Designing a Minibinder Against MraZ

MraZ is a bacterial transcriptional regulator. The version studied here came from Eubacteriales, and the chain shown may represent a single domain.

Target sequence: MLTGEYSHSIDAKGRLIIPSKIRDELGEQFAVTKGLDGCLLLYPEDSWEAFTMKLQSLPSSNSKSRKLQRFFLGGALVTEFDKQGRILLPANLLEFAGMQKEADAVVVGVGNHAEIWSSSKWEENNSFDDIEDVAEEMGNMGLDF

The binding site combined helices, strands and loops, including the tail of the target chain, and offered hydrophobic patches interspersed with charged side chains. The starting binder was a 63-residue protein that lay against it with two helices joined by a loop.

Starting binder: SPSPEERARRRAGFFRELREVVEFIRELKDSMRAAGFSEDETQEFATQLFRAMLRALQRKEFS

Modelled complex:
């Protein structure tokens, strides 16, 4: 089970140290993909397989389903740590996540996967007041699921 | 700075898009049930996906 919140800088080559507790849970090979909310997602191999099975169960006739499948699967890579416990973040993933070389990033474990955020985006997403206000308005409008 | 009318218009647009997201999540749950996922797995994935889509939608409103 992946837990904890950690901060490290991305180095000049686009590498990020992943904390040992997160590395231990990710295993030797793991998937990196894009998150809808502007982070990167790290999945242990078994959790990645489970996630992709759920994506592939979506109705293929729905354009949102196809967009989600392209988004998560098309942007994914399977990779491993180097000898220092770092991952290499390719330029396209850095650009997507708004992360810059030599800037800080936040790594957070969230159960069956981990997330990587730019520090600025992490601060924005930790402001949860808007989400709880939206949930109240959804209830008032009958928008539940 | 945006006027009160412009803020109200943006809020209405945001909730219109949010309604579309909720409708998609309801359809996604039906598809997962048909594929044999448990109610717990279905609800968990739906909630996870909804929260990510909501945050993405909110970022458009504030950026």
């Amino acid at each position: 089970m992946l837990t904890g919140e950690y901060s490290h800088s991305i180095d000049a080559k686009g590498r990020l140290i992943i904390p040992s507790k997160i590395r231990d849970e990710l295993g030797e090979q793991f998937a990196v993909t894009k998150g809808l909310d502007g982070c990167l997602l790290l999945y242990p191999e078994d959790s990645w397989e489970a996630f992709t099975m759920k994506l592939q169960s979506l109705p293929s006739s729905n354009s949102k389903s196809r967009k989600l499948q392209r988004f998560f699967l098309g942007g994914a890579l399977v990779t491993e740590f180097d000898k220092q416990g770092r991952i290499l973040l390719p330029a396209n993933l850095l650009e997507f996540a708004g992360m810059q070389k030599e800037a800080d990033a936040v790594v957070v474990g969230v159960g069956n996967h981990a997330e990587i955020w730019s520090s600025s985006k992490w601060e924005e997403n930790n402001s949860f007041d808007d989400i709880e206000d939206v949930a109240e308005e959804m209830g008032n409008m009958g928008l539940d699921f | 700075s945006p006027s009160p009318e412009e803020r109200a218009r943006r809020r209405a647009g945001f909730f219109r898009e949010l309604r579309e997201v909720v409708e998609f999540i309801r359809e996604l749950k039906d598809s997962m049930r048909a594929a044999g996922f448990s109610e717990d797995e279905t609800q968990e994935f739906a909630t996870q996906l909804f929260r990510a889509m909501l945050r993405a939608l909110q970022r458009k409103e504030f950026s």

All structures and changes in binding described here came from computational predictions, and none was measured. Each trial edited the best design so far, called the reference, and was compared with it.

1. The first edit changed binder arginine 26 to lysine. The arginine formed a salt bridge with target Asp144 and hydrogen bonds to the backbone of Gly142 and Asp144. The edit was predicted to be harmful and was dropped. The variant could not be placed reliably on the target, so its contacts were uncertain. Lysine keeps the charge, but probably could not reproduce the spread of hydrogen bonds made by arginine's broad guanidinium group.

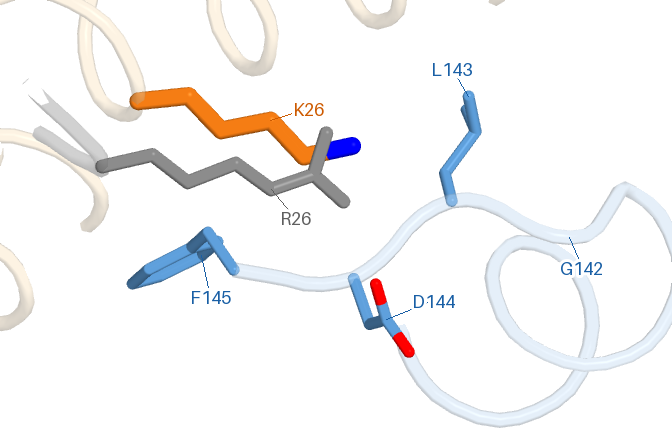
Arginine 26 (old side chain, gray) to lysine (new, orange), with target Gly142, Leu143, Asp144 and Phe145 in blue. Each close-up shows one of several predicted models, with close polar atoms joined by dashes; some don't hold up in repeat predictions, and the text doesn't count them.

2. Glutamine 48, in the binder's second helix, only grazed target Tyr43 and His113, and was changed to phenylalanine. The variant was expected to be a far stronger binder and became the reference. The new ring packed against target Phe51 and His113, while binder Leu49 gained contact with target Phe72. A large nonpolar group apparently suited an aromatic patch that glutamine had left underused.

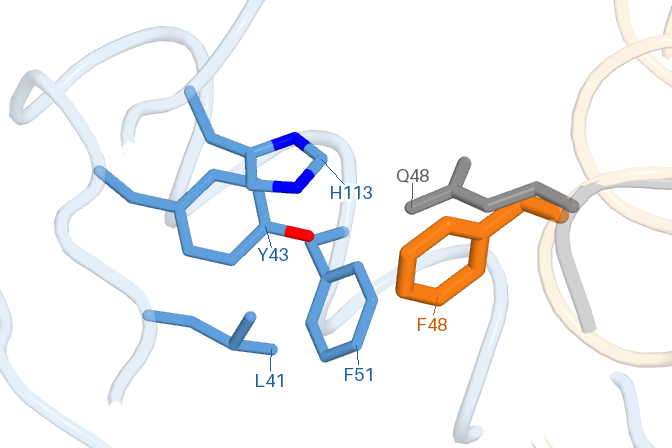
Glutamine 48 to phenylalanine, with target Leu41, Tyr43, Phe51 and His113.

3. In the binder's loop, phenylalanine 37 rested on target Met53 and Lys54. Changing it to tyrosine was predicted to be helpful, and the edit joined Phe48 in the reference. Tyr37 kept the Lys54 contact but not the one with Met53. Its hydroxyl may have suited a partly exposed position, though the contacts did not explain the gain.

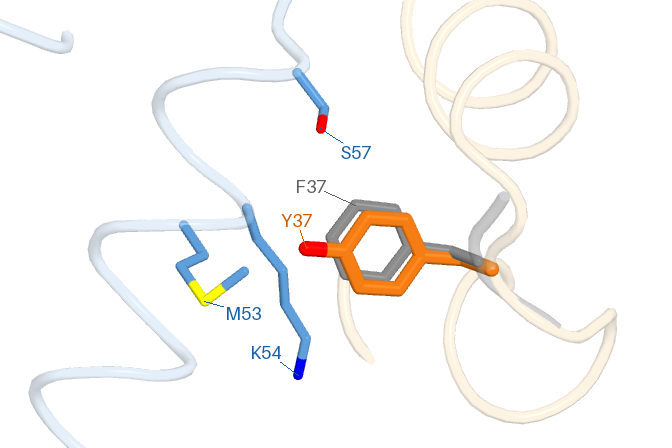
Phenylalanine 37 to tyrosine, with target Met53, Lys54 and Ser57.

4. Arginine 59, near the end of the second helix, lay against target Asp37 and hydrogen-bonded to its backbone. The change to methionine was predicted to be harmless, but without a gain the reference stood. Methionine hardly reached Asp37, suggesting that the arginine's contacts contributed little overall.

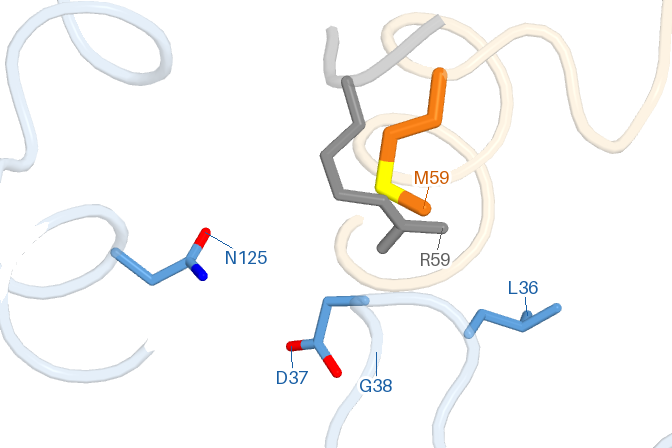
Arginine 59 to methionine, with target Leu36, Asp37, Gly38 and Asn125.

5. The same Asp37 contacts were at stake in changing arginine 59 to lysine. Predicted binding was essentially unchanged, and arginine stayed. Lysine preserved the backbone hydrogen bond, with its positive charge near that of target Lys121. Like methionine, it pointed to a tolerant position.

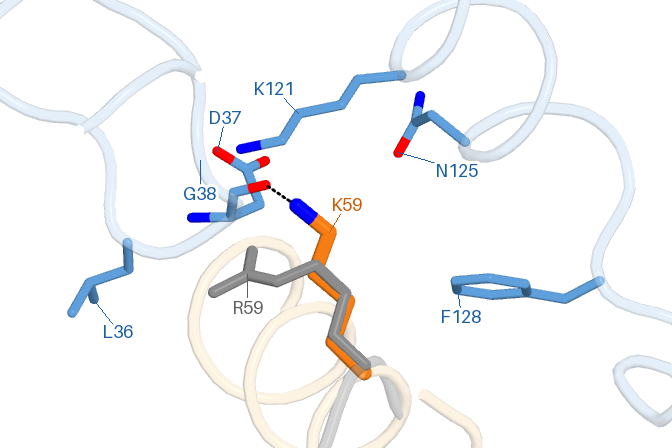
Arginine 59 to lysine, with target Asp37, Lys121, Asn125 and Phe128.

6. Binder alanine 56, which brushed target Leu36, was changed to arginine. The edit was predicted to be neutral and was not kept. Arginine packed against Leu36 and hydrogen-bonded to its backbone, and binder Leu54 gained contact with target Ile131. The cost of ordering a long, flexible side chain may have offset these additions.

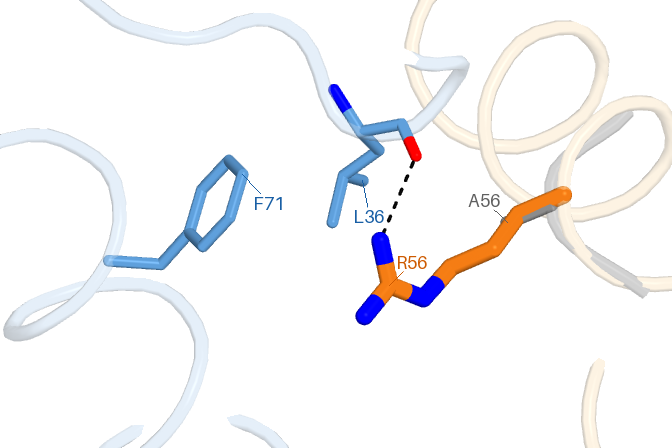
Alanine 56 to arginine, with target Leu36 and Phe71.

7. Glutamate 27, in the first helix, lay against target Pro59 and hydrogen-bonded to Asn62. Changing it to leucine gave what was expected to be a weaker binder, so glutamate remained. Leucine made only glancing contact with Asn62, and binder Phe24 lost its packing against both target residues. New contacts from binder Tyr37 and Met53 apparently did not compensate for the looser hold on this target loop.

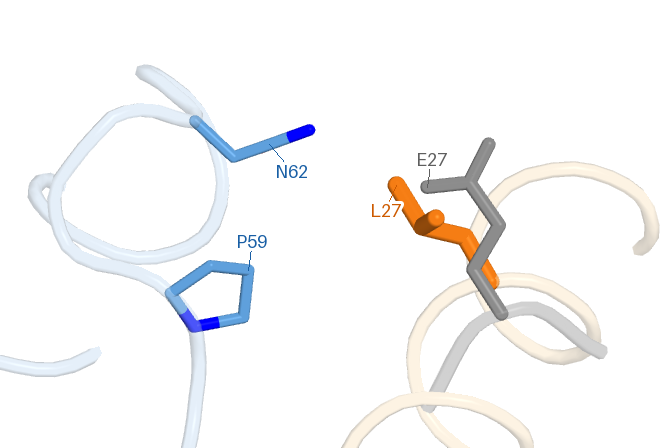
Glutamate 27 to leucine, with target Pro59 and Asn62.

8. Glutamate 20, also in the first helix, made only marginal contact with target Lys64 and was changed to glutamine. This was predicted to be harmless, and the reference stood. Glutamine was equally remote from the lysine, so the negative charge had probably mattered little.

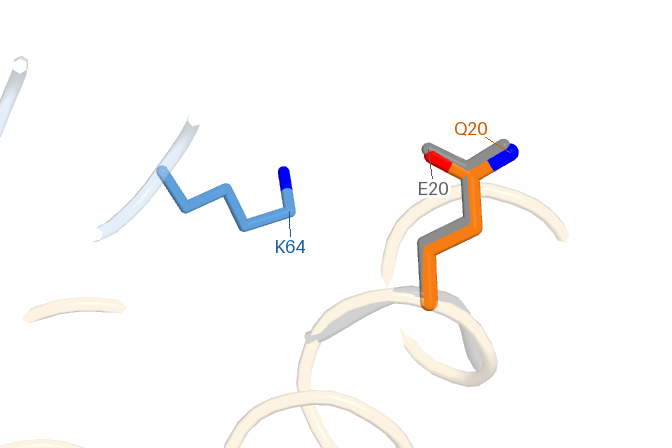
Glutamate 20 to glutamine, with target Lys64.

9. Changing glutamate 20 to aspartate shortened the side chain that grazed target Lys64 while preserving its charge. The variant was expected to bind about as well as the reference and was set aside. Aspartate also scarcely met Lys64, consistent with a position at the fringe of the interface.

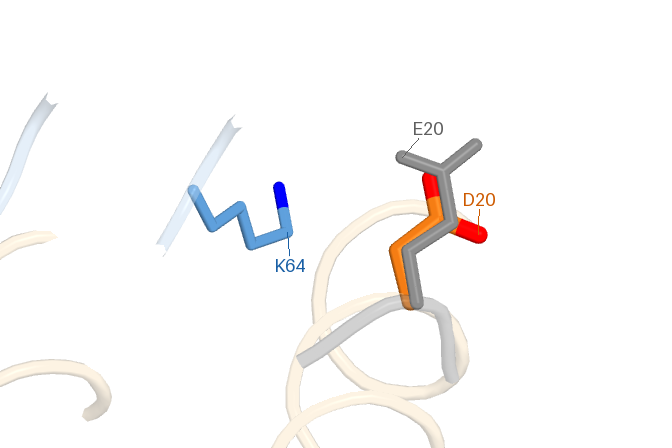
Glutamate 20 to aspartate, with target Lys64.

10. Glutamate 27, the partner of target Pro59 and Asn62, was next changed to phenylalanine. The edit was predicted to be neutral and was not adopted. The ring packed against both residues, although binder Phe24 again lost them, and binder Tyr37, Phe45 and Ala52 gained contacts elsewhere. Comparison with leucine suggested that position 27 needed to engage this loop, and that broad packing could substitute for the hydrogen bond.

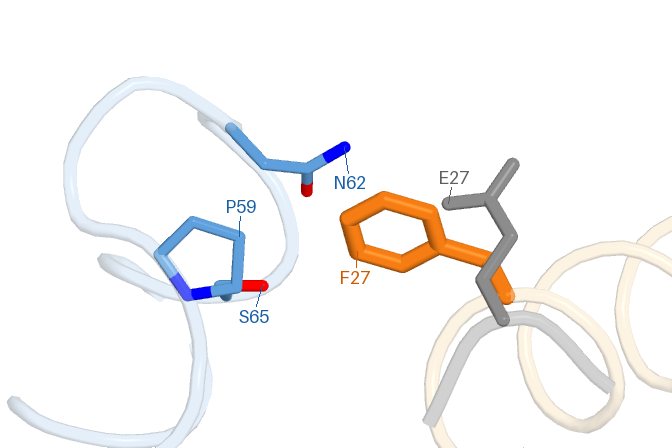
Glutamate 27 to phenylalanine, with target Pro59, Asn62 and Ser65.

11. In the second helix, phenylalanine 50 packed against target Met138 and Phe145. Its change to valine was predicted to be harmful and was discarded. Valine still reached both partners, but binder Leu49 lost target Phe72, and binder Arg11 lost a salt bridge with target Glu137. The smaller side chain probably filled the hydrophobic space less well and let the helices shift.

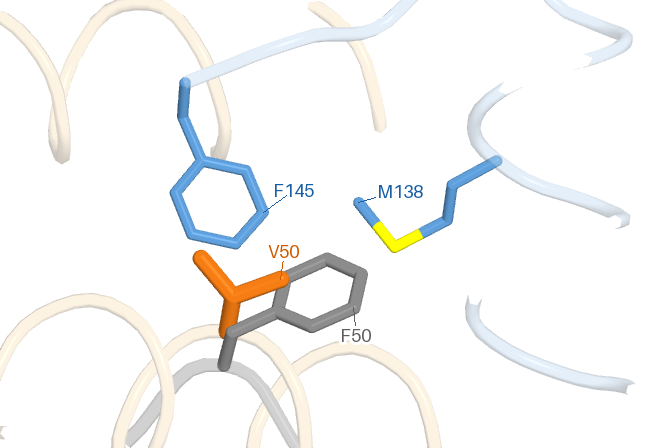
Phenylalanine 50 to valine, with target Met138 and Phe145.

12. Binder leucine 54, resting on target Val134, was changed to valine. No real change in binding was predicted, and leucine stayed. Valine packed against Ile131 instead. Binder Glu20 gained a salt bridge with target Lys64 and Arg59 a hydrogen bond to Asn125, while Arg26 lost its bond to Gly142. This patch seemed able to accommodate either aliphatic side chain.

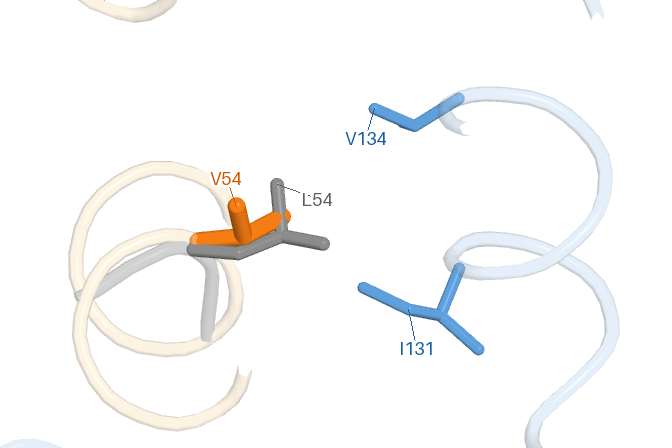
Leucine 54 to valine, with target Ile131 and Val134.

13. Phenylalanine 45, in the second helix, packed against target Phe51 and Lys54. With its change to valine, the design was expected to be a much weaker binder, and the reference stood. No dependable bound arrangement emerged, so any explanation was tentative. Valine was probably too short to replace the ring, and its branching near the backbone also suits helices poorly.

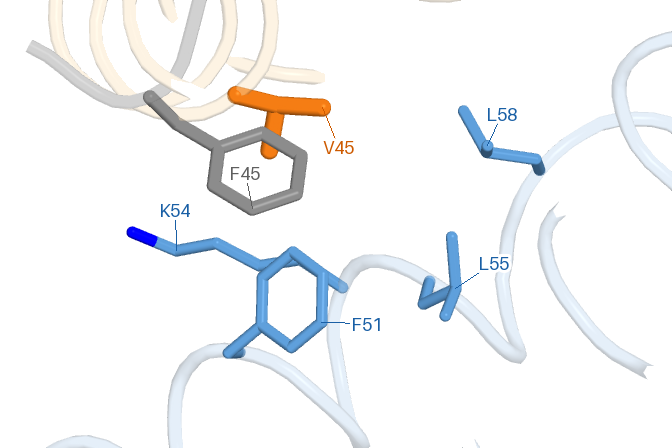
Phenylalanine 45 to valine, with target Phe51, Lys54, Leu55 and Leu58.

14. This trial combined glutamate 27 to leucine, at the contact with target Pro59 and Asn62, and phenylalanine 50 to histidine, at target Met138 and Phe145. The pair was predicted to be very harmful and was dropped. Leu27 only skimmed Asn62, and His50 held no consistent target contact. Binder Tyr37 and Phe45 gained contacts, but the first helix lost packing against target Glu137 and Leu143. Since the leucine alone had done less damage, the polar histidine probably added to the loss in its hydrophobic surroundings.

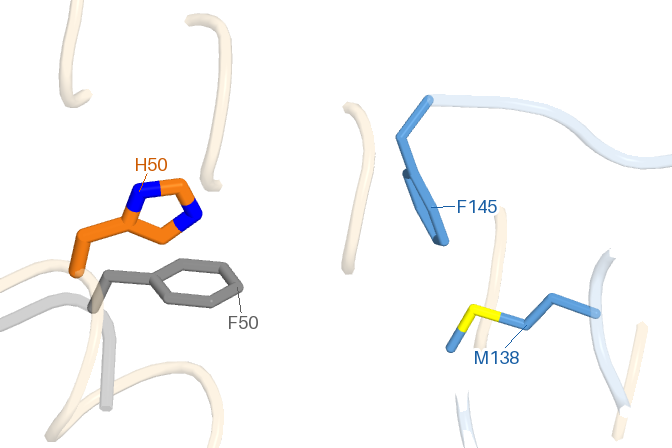
Phenylalanine 50 to histidine, with target Met138 and Phe145.

15. Binder leucine 49, which lay against target Phe72, was changed to isoleucine, together with phenylalanine 50 to leucine at target Met138 and Phe145. The result was expected to be a weaker binder, and neither edit was kept. Ile49 barely reached Leu68 and Phe72, and Leu50 retained only Phe145. Binder Arg19 lost target Leu143, and Arg26 lost its backbone hydrogen bonds. Poorer hydrophobic filling was a plausible cause, but the two edits could not be separated.

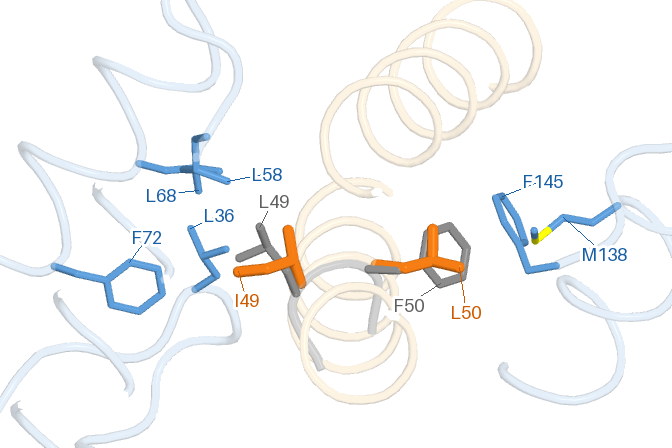
Leucine 49 to isoleucine and phenylalanine 50 to leucine, with target Leu68, Phe72, Met138 and Phe145.

16. Binder phenylalanine 24 was changed to tyrosine, and alanine 52 to glycine. The ring had packed against target Pro59, Asn62, Lys64, Ser65 and Leu68, and the alanine against Leu36. Together the edits were predicted to be helpful, making this the new reference. Tyr24 kept the ring's contacts and added a hydrogen bond to Ser65, whereas Gly52 only brushed Leu36 and Asp37. Binder Ser31 gained a hydrogen bond to the backbone of target Ser57, and Arg55 lost its salt bridge with Asp37. The added hydroxyl offered a plausible explanation, but neither edit was tried alone.

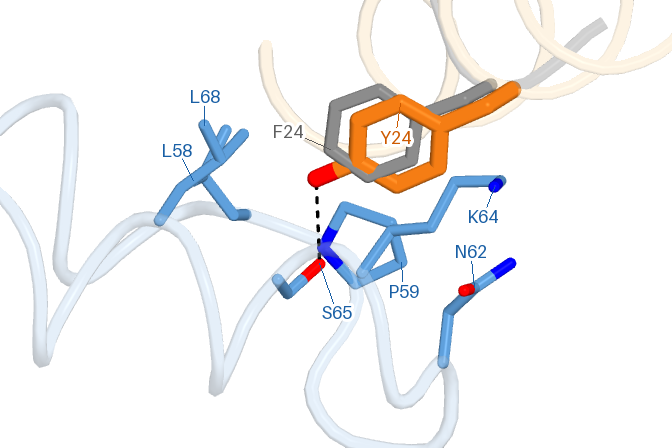
Phenylalanine 24 to tyrosine, with target Pro59, Asn62, Lys64, Ser65 and Leu68.

The best design overall thus carried Tyr24, Tyr37, Phe48 and Gly52. It was expected to be a far stronger binder than the start, and its interface was predicted with confidence.

Final binder: SPSPEERARRRAGFFRELREVVEYIRELKDSMRAAGYSEDETQEFATFLFRGMLRALQRKEFS

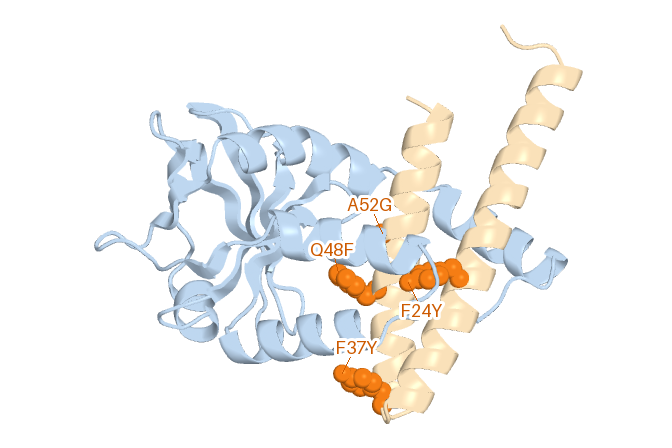
The final complex, with the target in pale blue, the binder in pale orange and side chains that differ from the start as orange spheres.

Against MraZ, the predictions favored large aromatic side chains on the binder's second helix: Phe45 against target Phe51 and Lys54, Phe48 against Phe51 and His113, and Phe50 against Met138 and Phe145. On the first helix, they favored arginine at 26 to hold the target's tail, and a residue at 27 able to engage Pro59 and Asn62, as glutamate and phenylalanine did. Tyrosine was preferred at loop position 37 and, at least alongside Gly52, at 24. Positions 20, 54, 56 and 59 tolerated the substitutions tried, without predicted benefit. The changes to avoid were a smaller side chain at 45, a smaller or more polar one at 50, lysine at 26 and leucine at 27.